Varying a minibinder against a MafI family immunity protein

The binder covers a largely helical surface of its target, a bacterial MafI family immunity protein. Methionines and small nonpolar side chains lie there among charged residues, many of them acidic, with loops alongside. The 71-residue minibinder meets this surface with two helices.

Target sequence: MNITRDVLADRLKFYLNGQLSLESLVSWAEDAMMEGEFEDRDLPLIRDIVAKLGVADVAAFGLTWEDARSMLEALGYRPKLSFELMER

Starting binder: SIFAEVLKFELQVLFDEAVEAGESAETIKEALQIYHDRLARKWKKKGAKKSELQELKDFLEELKDKADAMS

Here is the predicted structure of the unmutated complex.
Amino acid sequence: MNITRDVLADRLKFYLNGQLSLESLVSWAEDAMMEGEFEDRDLPLIRDIVAKLGVADVAAFGLTWEDARSMLEALGYRPKLSFELMER
Amino acid sequence: SIFAEVLKFELQVLFDEAVEAGESAETIKEALQIYHDRLARKWKKKGAKKSELQELKDFLEELKDKADAMS
């Protein structure tokens, strides 16, 4: 499977939106490192992010919101935050 | 093998991140051991050869020694 900047960004978006657990994100990143082919244009950037995601649940510092935001910004995405009142 | 090099790269990334975060040698070694055990288990299920698993373990020990030398 080809790992592109957009594929990686989508996984991060799903994680930040609560649609993907940290465990699933880490598992995907490990599989990507073992079986993925990284886009040549952005290879060093994409590979380094995927590798960091693969260790995110083990490292003492974890994966913070700021880490995920910085990764998305490096991939060319600016996260926007909006708040909606949940039904009562 | 190519898979051995990929997994060693992952261990190196973990080491570098922990060092940059200012973690102690003991914390670095513990994190490396935990992650190695997970990678080795997963790779063994995918059919890794005994020699390939040993190569990964040797690299783990090399990184642990490096962590001790830095403390």

Every structure and every effect on binding described here comes from computation rather than experiment. Each design adds mutations to the working design, the best binder so far, and is compared with it.

1. V13W replaces a valine in the binder's first helix that rests against target Ala51 and Lys52. Predicted affinity for the variant goes down. The model cannot place this binder with confidence, so there are no reliable contacts to interpret, though tryptophan may simply be too large here. Val13 stays.

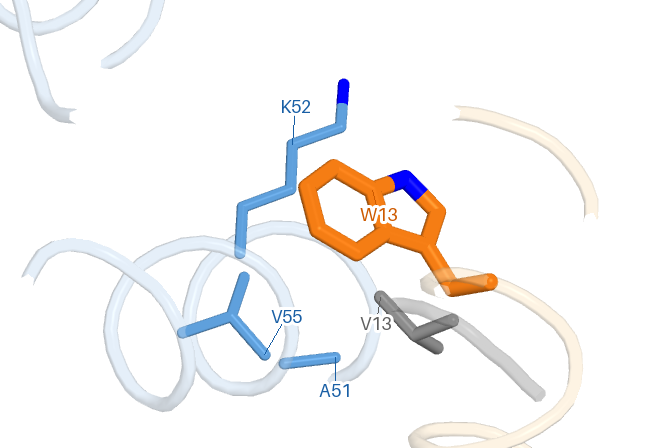
V13W beside target Ala51, Lys52 and Val55, with the old side chain in gray, the new one in orange and target residues in blue. In every panel, a dashed line is a polar contact in that particular model; a bond that most other predictions lack is treated as absent in the text.

2. E10M/A31K changes Glu10, which lies against target Met33 and Ala51, and Ala31 in the second helix, which grazes target Val58. The model says the pair greatly strengthens the interface, and it becomes the working design. Met10 keeps the old contacts and adds target Glu30 and Gly54, while Lys31 hydrogen-bonds to the backbone of Val58. Binder Glu17 trades its salt bridge with target Lys52 for contacts with Ala59 and Ala60. Methionine plausibly suits a greasy site better than a charged group that must shed water, but neither mutation can be credited alone.

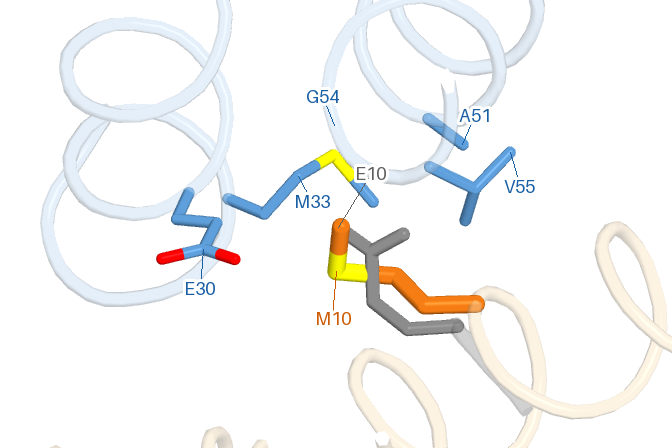
E10M among target Glu30, Met33, Ala51, Gly54 and Val55.

3. K31R exchanges the lysine bonded to the backbone of target Val58 for another basic residue. The variant is predicted to keep its affinity. Arg31 makes the same hydrogen bond and leans on target Val58 and Ala60, while some packing elsewhere is lost. Either side chain seems able to serve this loop, and Lys31 stays.

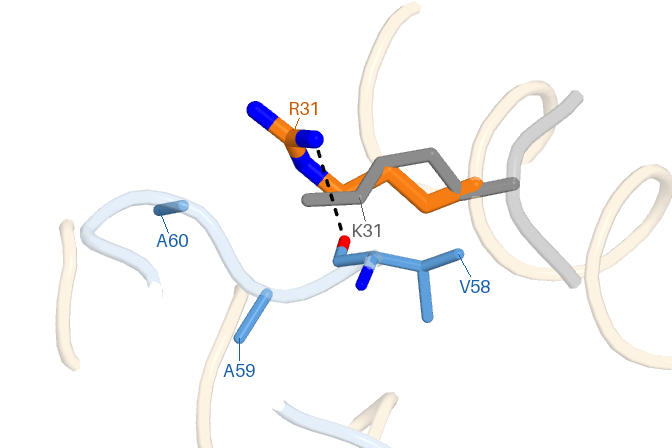
K31R next to target Val58, Ala59 and Ala60.

4. F3D/V13F alters Phe3, which only brushes target Met34, and Val13, now resting on target Lys52. Per the model, the pair probably impairs recognition of the target, and it is dropped. Asp3 has no lasting contact, while Phe13 touches target Ala51, Lys52 and Val55. Together with V13W, this suggests that position 13 accommodates aromatic rings poorly, although the aspartate could share the blame.

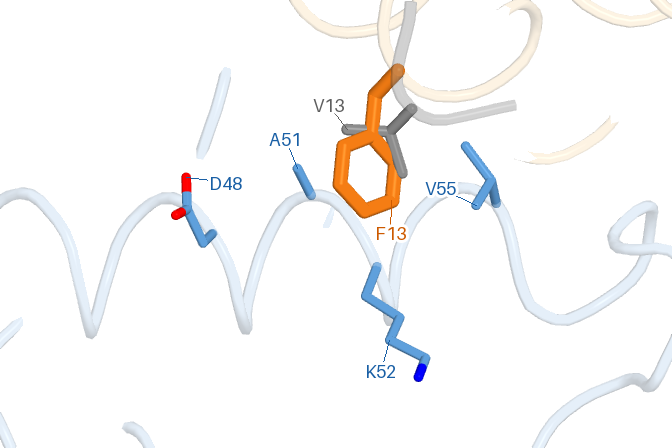
V13F with target Asp48, Ala51, Lys52 and Val55.

5. A21M lengthens a side chain at the end of the first helix that just reaches target Ala60 and Phe61. Swap it in and the binder is expected to bind much like the working design. Met21 only skims target Ala59, and nearby loop contacts are reshuffled. The position is probably too peripheral to bury a larger group, so Ala21 remains.

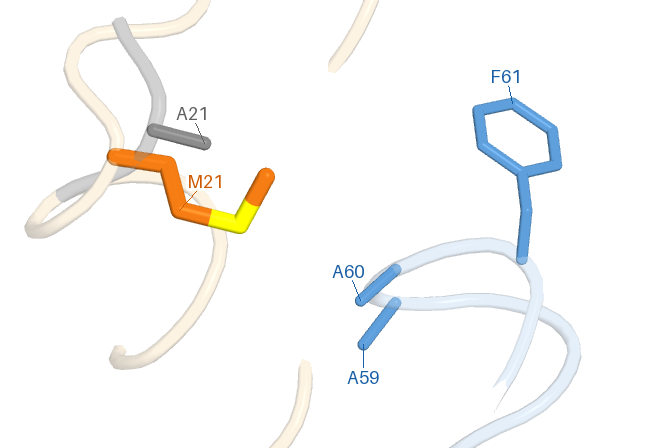
A21M near target Ala59, Ala60 and Phe61.

6. L39Y replaces a second-helix leucine seated against target Glu30 and Met34. Predicted affinity falls sharply, and Leu39 is retained. Tyr39 touches the same residues, but binder Tyr35 and Glu17 lose their hydrogen bonds to the target backbone at Gly54 and Ala60, respectively. The larger, more polar ring may fit badly and shift the binder.

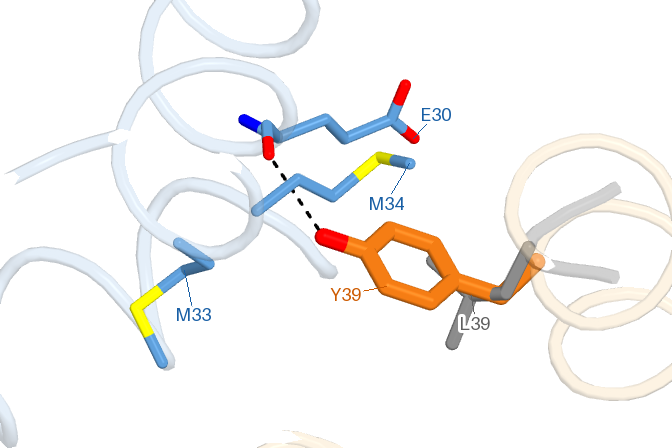
L39Y against target Glu30, Met33 and Met34.

7. Y35K replaces a tyrosine that hydrogen-bonds to the backbone of target Gly54 and contacts Val55. The model says this strengthens the interface, so it joins the working design. Lys35 preserves both interactions and forms salt bridges with target Glu30 and Asp57, while binder Arg38 gives up its own bridge to Asp57. The gain may come from matching the local negative charge, from removing a bulky ring, or from both.

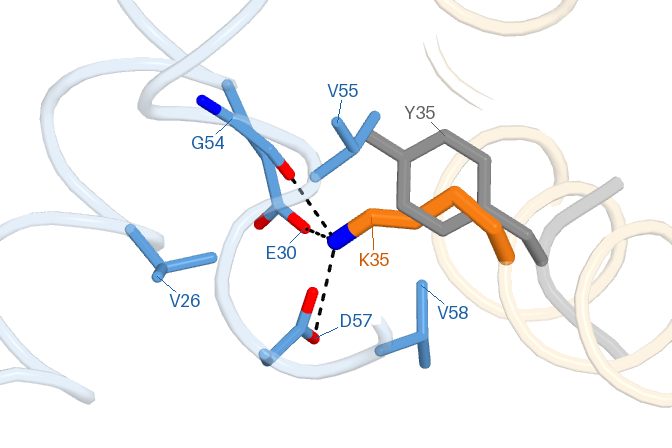
Y35K with target Val26, Glu30, Gly54, Val55, Asp57 and Val58.

8. F3A trims a phenylalanine that has no stable contact with the target in the current working design. The variant keeps its computed affinity. Ala3 makes no lasting contact either, so there was apparently little to lose. Phe3 stays.

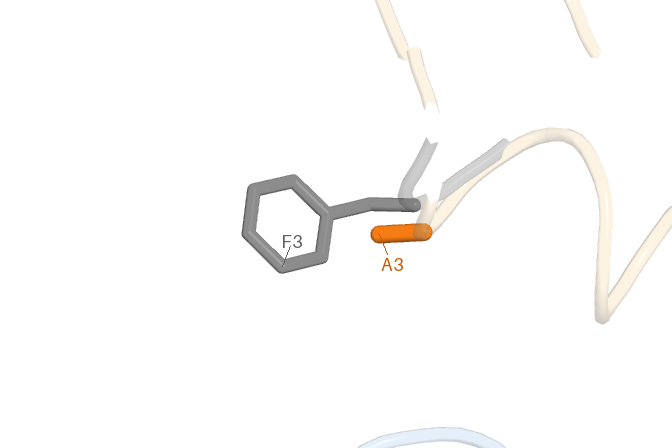
F3A, with no target residue near enough to be drawn.

9. V6M lengthens a first-helix valine that touches target Met33. Per the model, it probably enhances recognition of the target, and it is carried forward. Met6 reaches beyond Met33 to target Phe38 and Arg47. Binder Phe3 now settles on target Met34 and Glu35, and binder Leu7 on Met33. A flexible nonpolar chain likely fills space that valine left open.

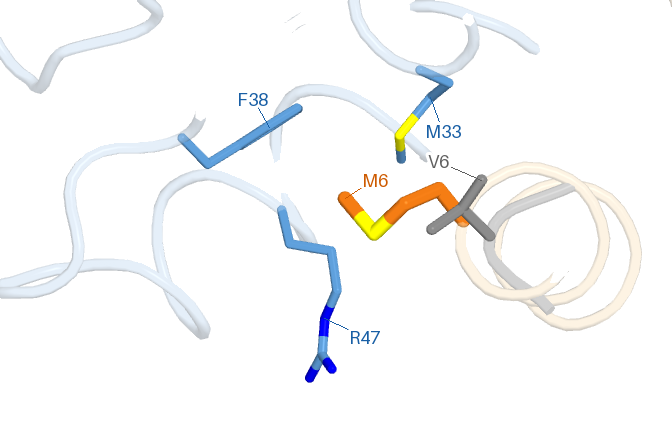
V6M beside target Met33, Phe38 and Arg47.

10. L14S puts a small polar residue in place of a leucine lying on target Val55 and Val58. With this swap, modelled binding ends up about level with the working design. Ser14 holds on to Val55 alone, which suggests that the leucine's contact with Val58 contributes little. Leu14 is kept.

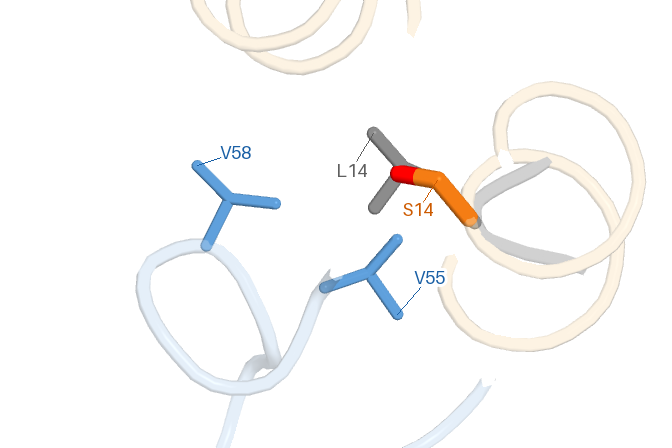
L14S next to target Val55 and Val58.

11. E23Y/K35R changes Glu23, a binder loop residue that grazes target Ala60, and Lys35, which bridges target Glu30 and Asp57 and contacts Gly54 and Val55. Predicted affinity goes down, and neither mutation is adopted. Tyr23 only skirts the target loop. Arg35 retains the salt bridges and backbone hydrogen bond but loses the packing against Val55. Positive charge alone may therefore be insufficient at position 35, though the effects of the two mutations cannot be separated.

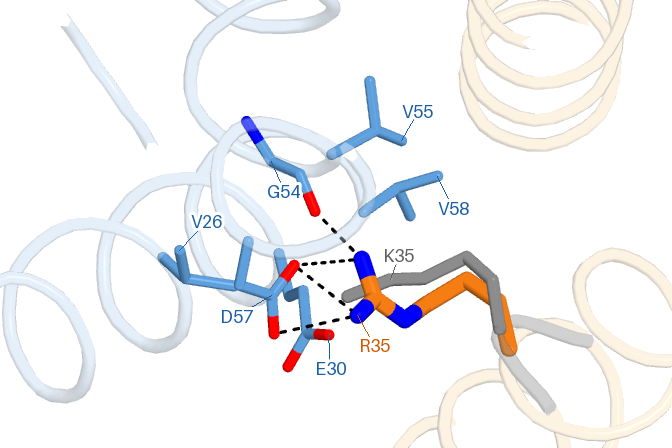
K35R with target Val26, Glu30, Gly54, Val55, Asp57 and Val58.

12. E23W places a large ring at the same loop position, where glutamate scarcely reaches target Ala60. The model says the interface remains about as strong. Trp23 lies against target Ala59 and Ala60, but binder Lys31 loses its hydrogen bond to target Val58. Gain and loss may cancel, and Glu23 stays.

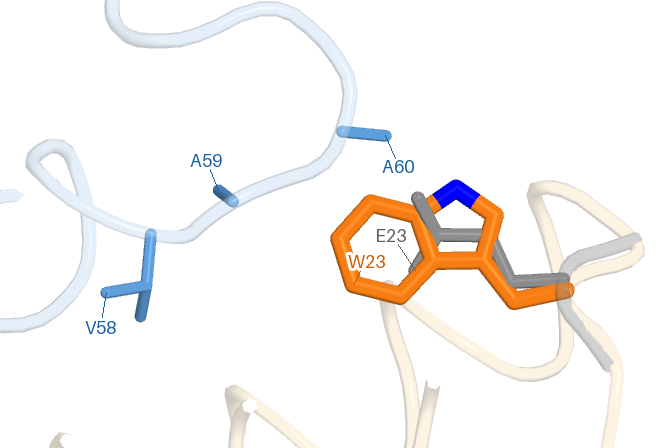
E23W near target Val58, Ala59 and Ala60.

13. L14Y makes the residue on target Val55 and Val58 aromatic. The variant is predicted to keep its affinity and is not taken forward. Tyr14 touches both valines, as leucine does. Since serine is also tolerated, position 14 appears fairly indifferent to size.

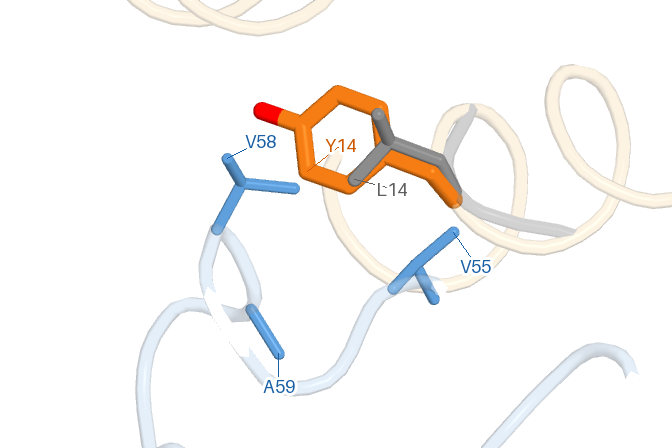
L14Y beside target Val55, Val58 and Ala59.

14. F9L/K35I replaces Phe9, which covers target Arg47, Asp48 and Ala51, and Lys35, the partner of target Glu30 and Asp57. Per the model, recognition probably remains intact, and the working design is unchanged. Leu9 loses Asp48, and Ile35 gives up the lysine's interactions to rest on target Val58. Binder Arg38 takes over the hydrogen bond to target Gly54, and binder Glu17 regains its bond to Ala60. These shifts may compensate, so salt bridges from position 35 seem dispensable, at least in this pairing.

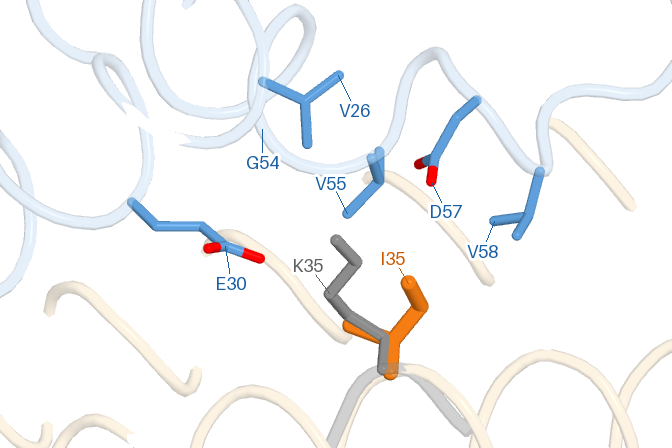
K35I with target Val26, Glu30, Gly54, Val55, Asp57 and Val58.

15. V19I slightly enlarges a first-helix residue with no persistent target contact. Swap it in and the binder is expected to bind just like the working design. Ile19 also stays off the interface, which likely explains the result. Val19 remains.

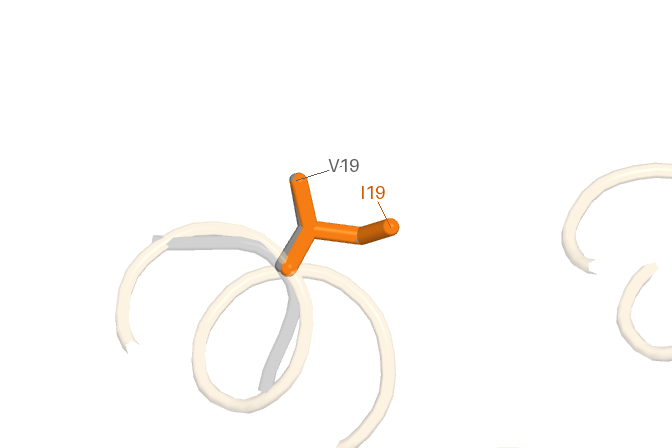
V19I, with no target residue close enough to show.

16. K31D/R38L removes two positive charges: Lys31, bonded to the backbone of target Val58, and Arg38, paired with target Glu30. Predicted affinity stays about the same, and the pair is not adopted. The binder's new Asp31 and Leu38 make only glancing contact with target Val58 and Asp57, respectively. Binder Lys35 gains packing against target Glu30 and Asp57, but the contacts do not fully explain why the losses cost so little.

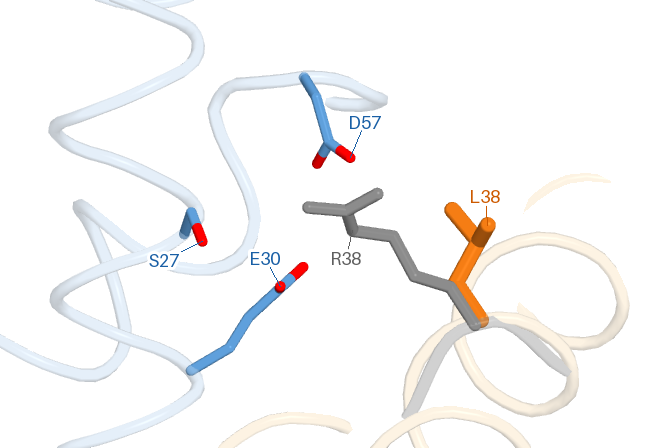
R38L near target Ser27, Glu30 and Asp57.

17. L39K puts a charge where leucine rests on target Glu30 and Met34. The model says this greatly weakens the interface, so Leu39 stays. Lys39 keeps both contacts and adds a hydrogen bond to the backbone of Glu30, yet binder Phe3, Leu7 and Met10 all lose some packing. As with tyrosine, a longer and more polar side chain seems to disturb a site suited to leucine, despite the acidic residues nearby.

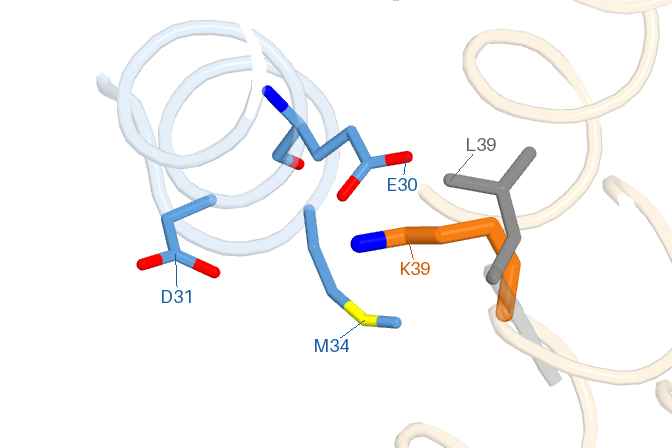
L39K against target Glu30, Asp31 and Met34.

The best design overall is E10M/A31K/Y35K/V6M, reached in design 9. It is predicted to bind far better than the starting binder, and its interface is modelled with confidence.

Final binder: SIFAEMLKFMLQVLFDEAVEAGESAETIKEKLQIKHDRLARKWKKKGAKKSELQELKDFLEELKDKADAMS

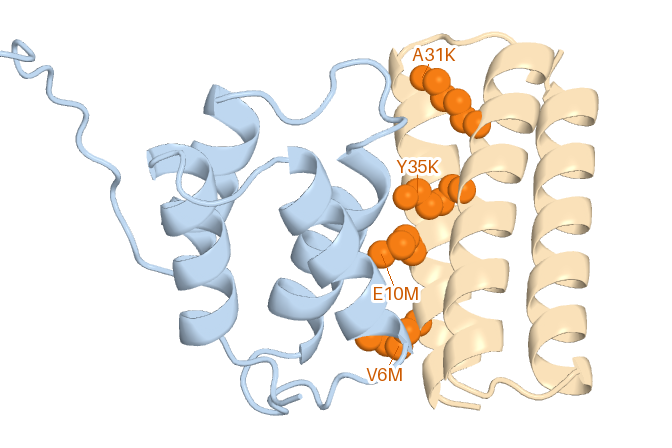
The final complex, with the target in pale blue, the binder in pale orange and side chains that differ from the start as orange spheres.

On the binder's first helix, the predictions favor flexible nonpolar side chains around target Met33: methionine at position 6, reaching target Phe38 and Arg47, and methionine at position 10, whose gain was seen only together with Lys31. On the second helix they favor leucine at 39, against target Glu30 and Met34, and lysine over tyrosine at 35, between target Glu30 and Asp57, although isoleucine is tolerated there alongside F9L. Binder Lys42 and Lys46 form further salt bridges with the target's acidic residues, but were never varied.

The predictions argue most strongly against tyrosine or lysine at binder position 39, and also against aromatic bulk in place of Val13. The substitutions tried singly at positions 3, 14, 19, 21, 23 and 31 make little difference. Overall, the model appears to reward side chains that fit the surface around the target's methionines and neighboring acids more than extra contacts at the rim.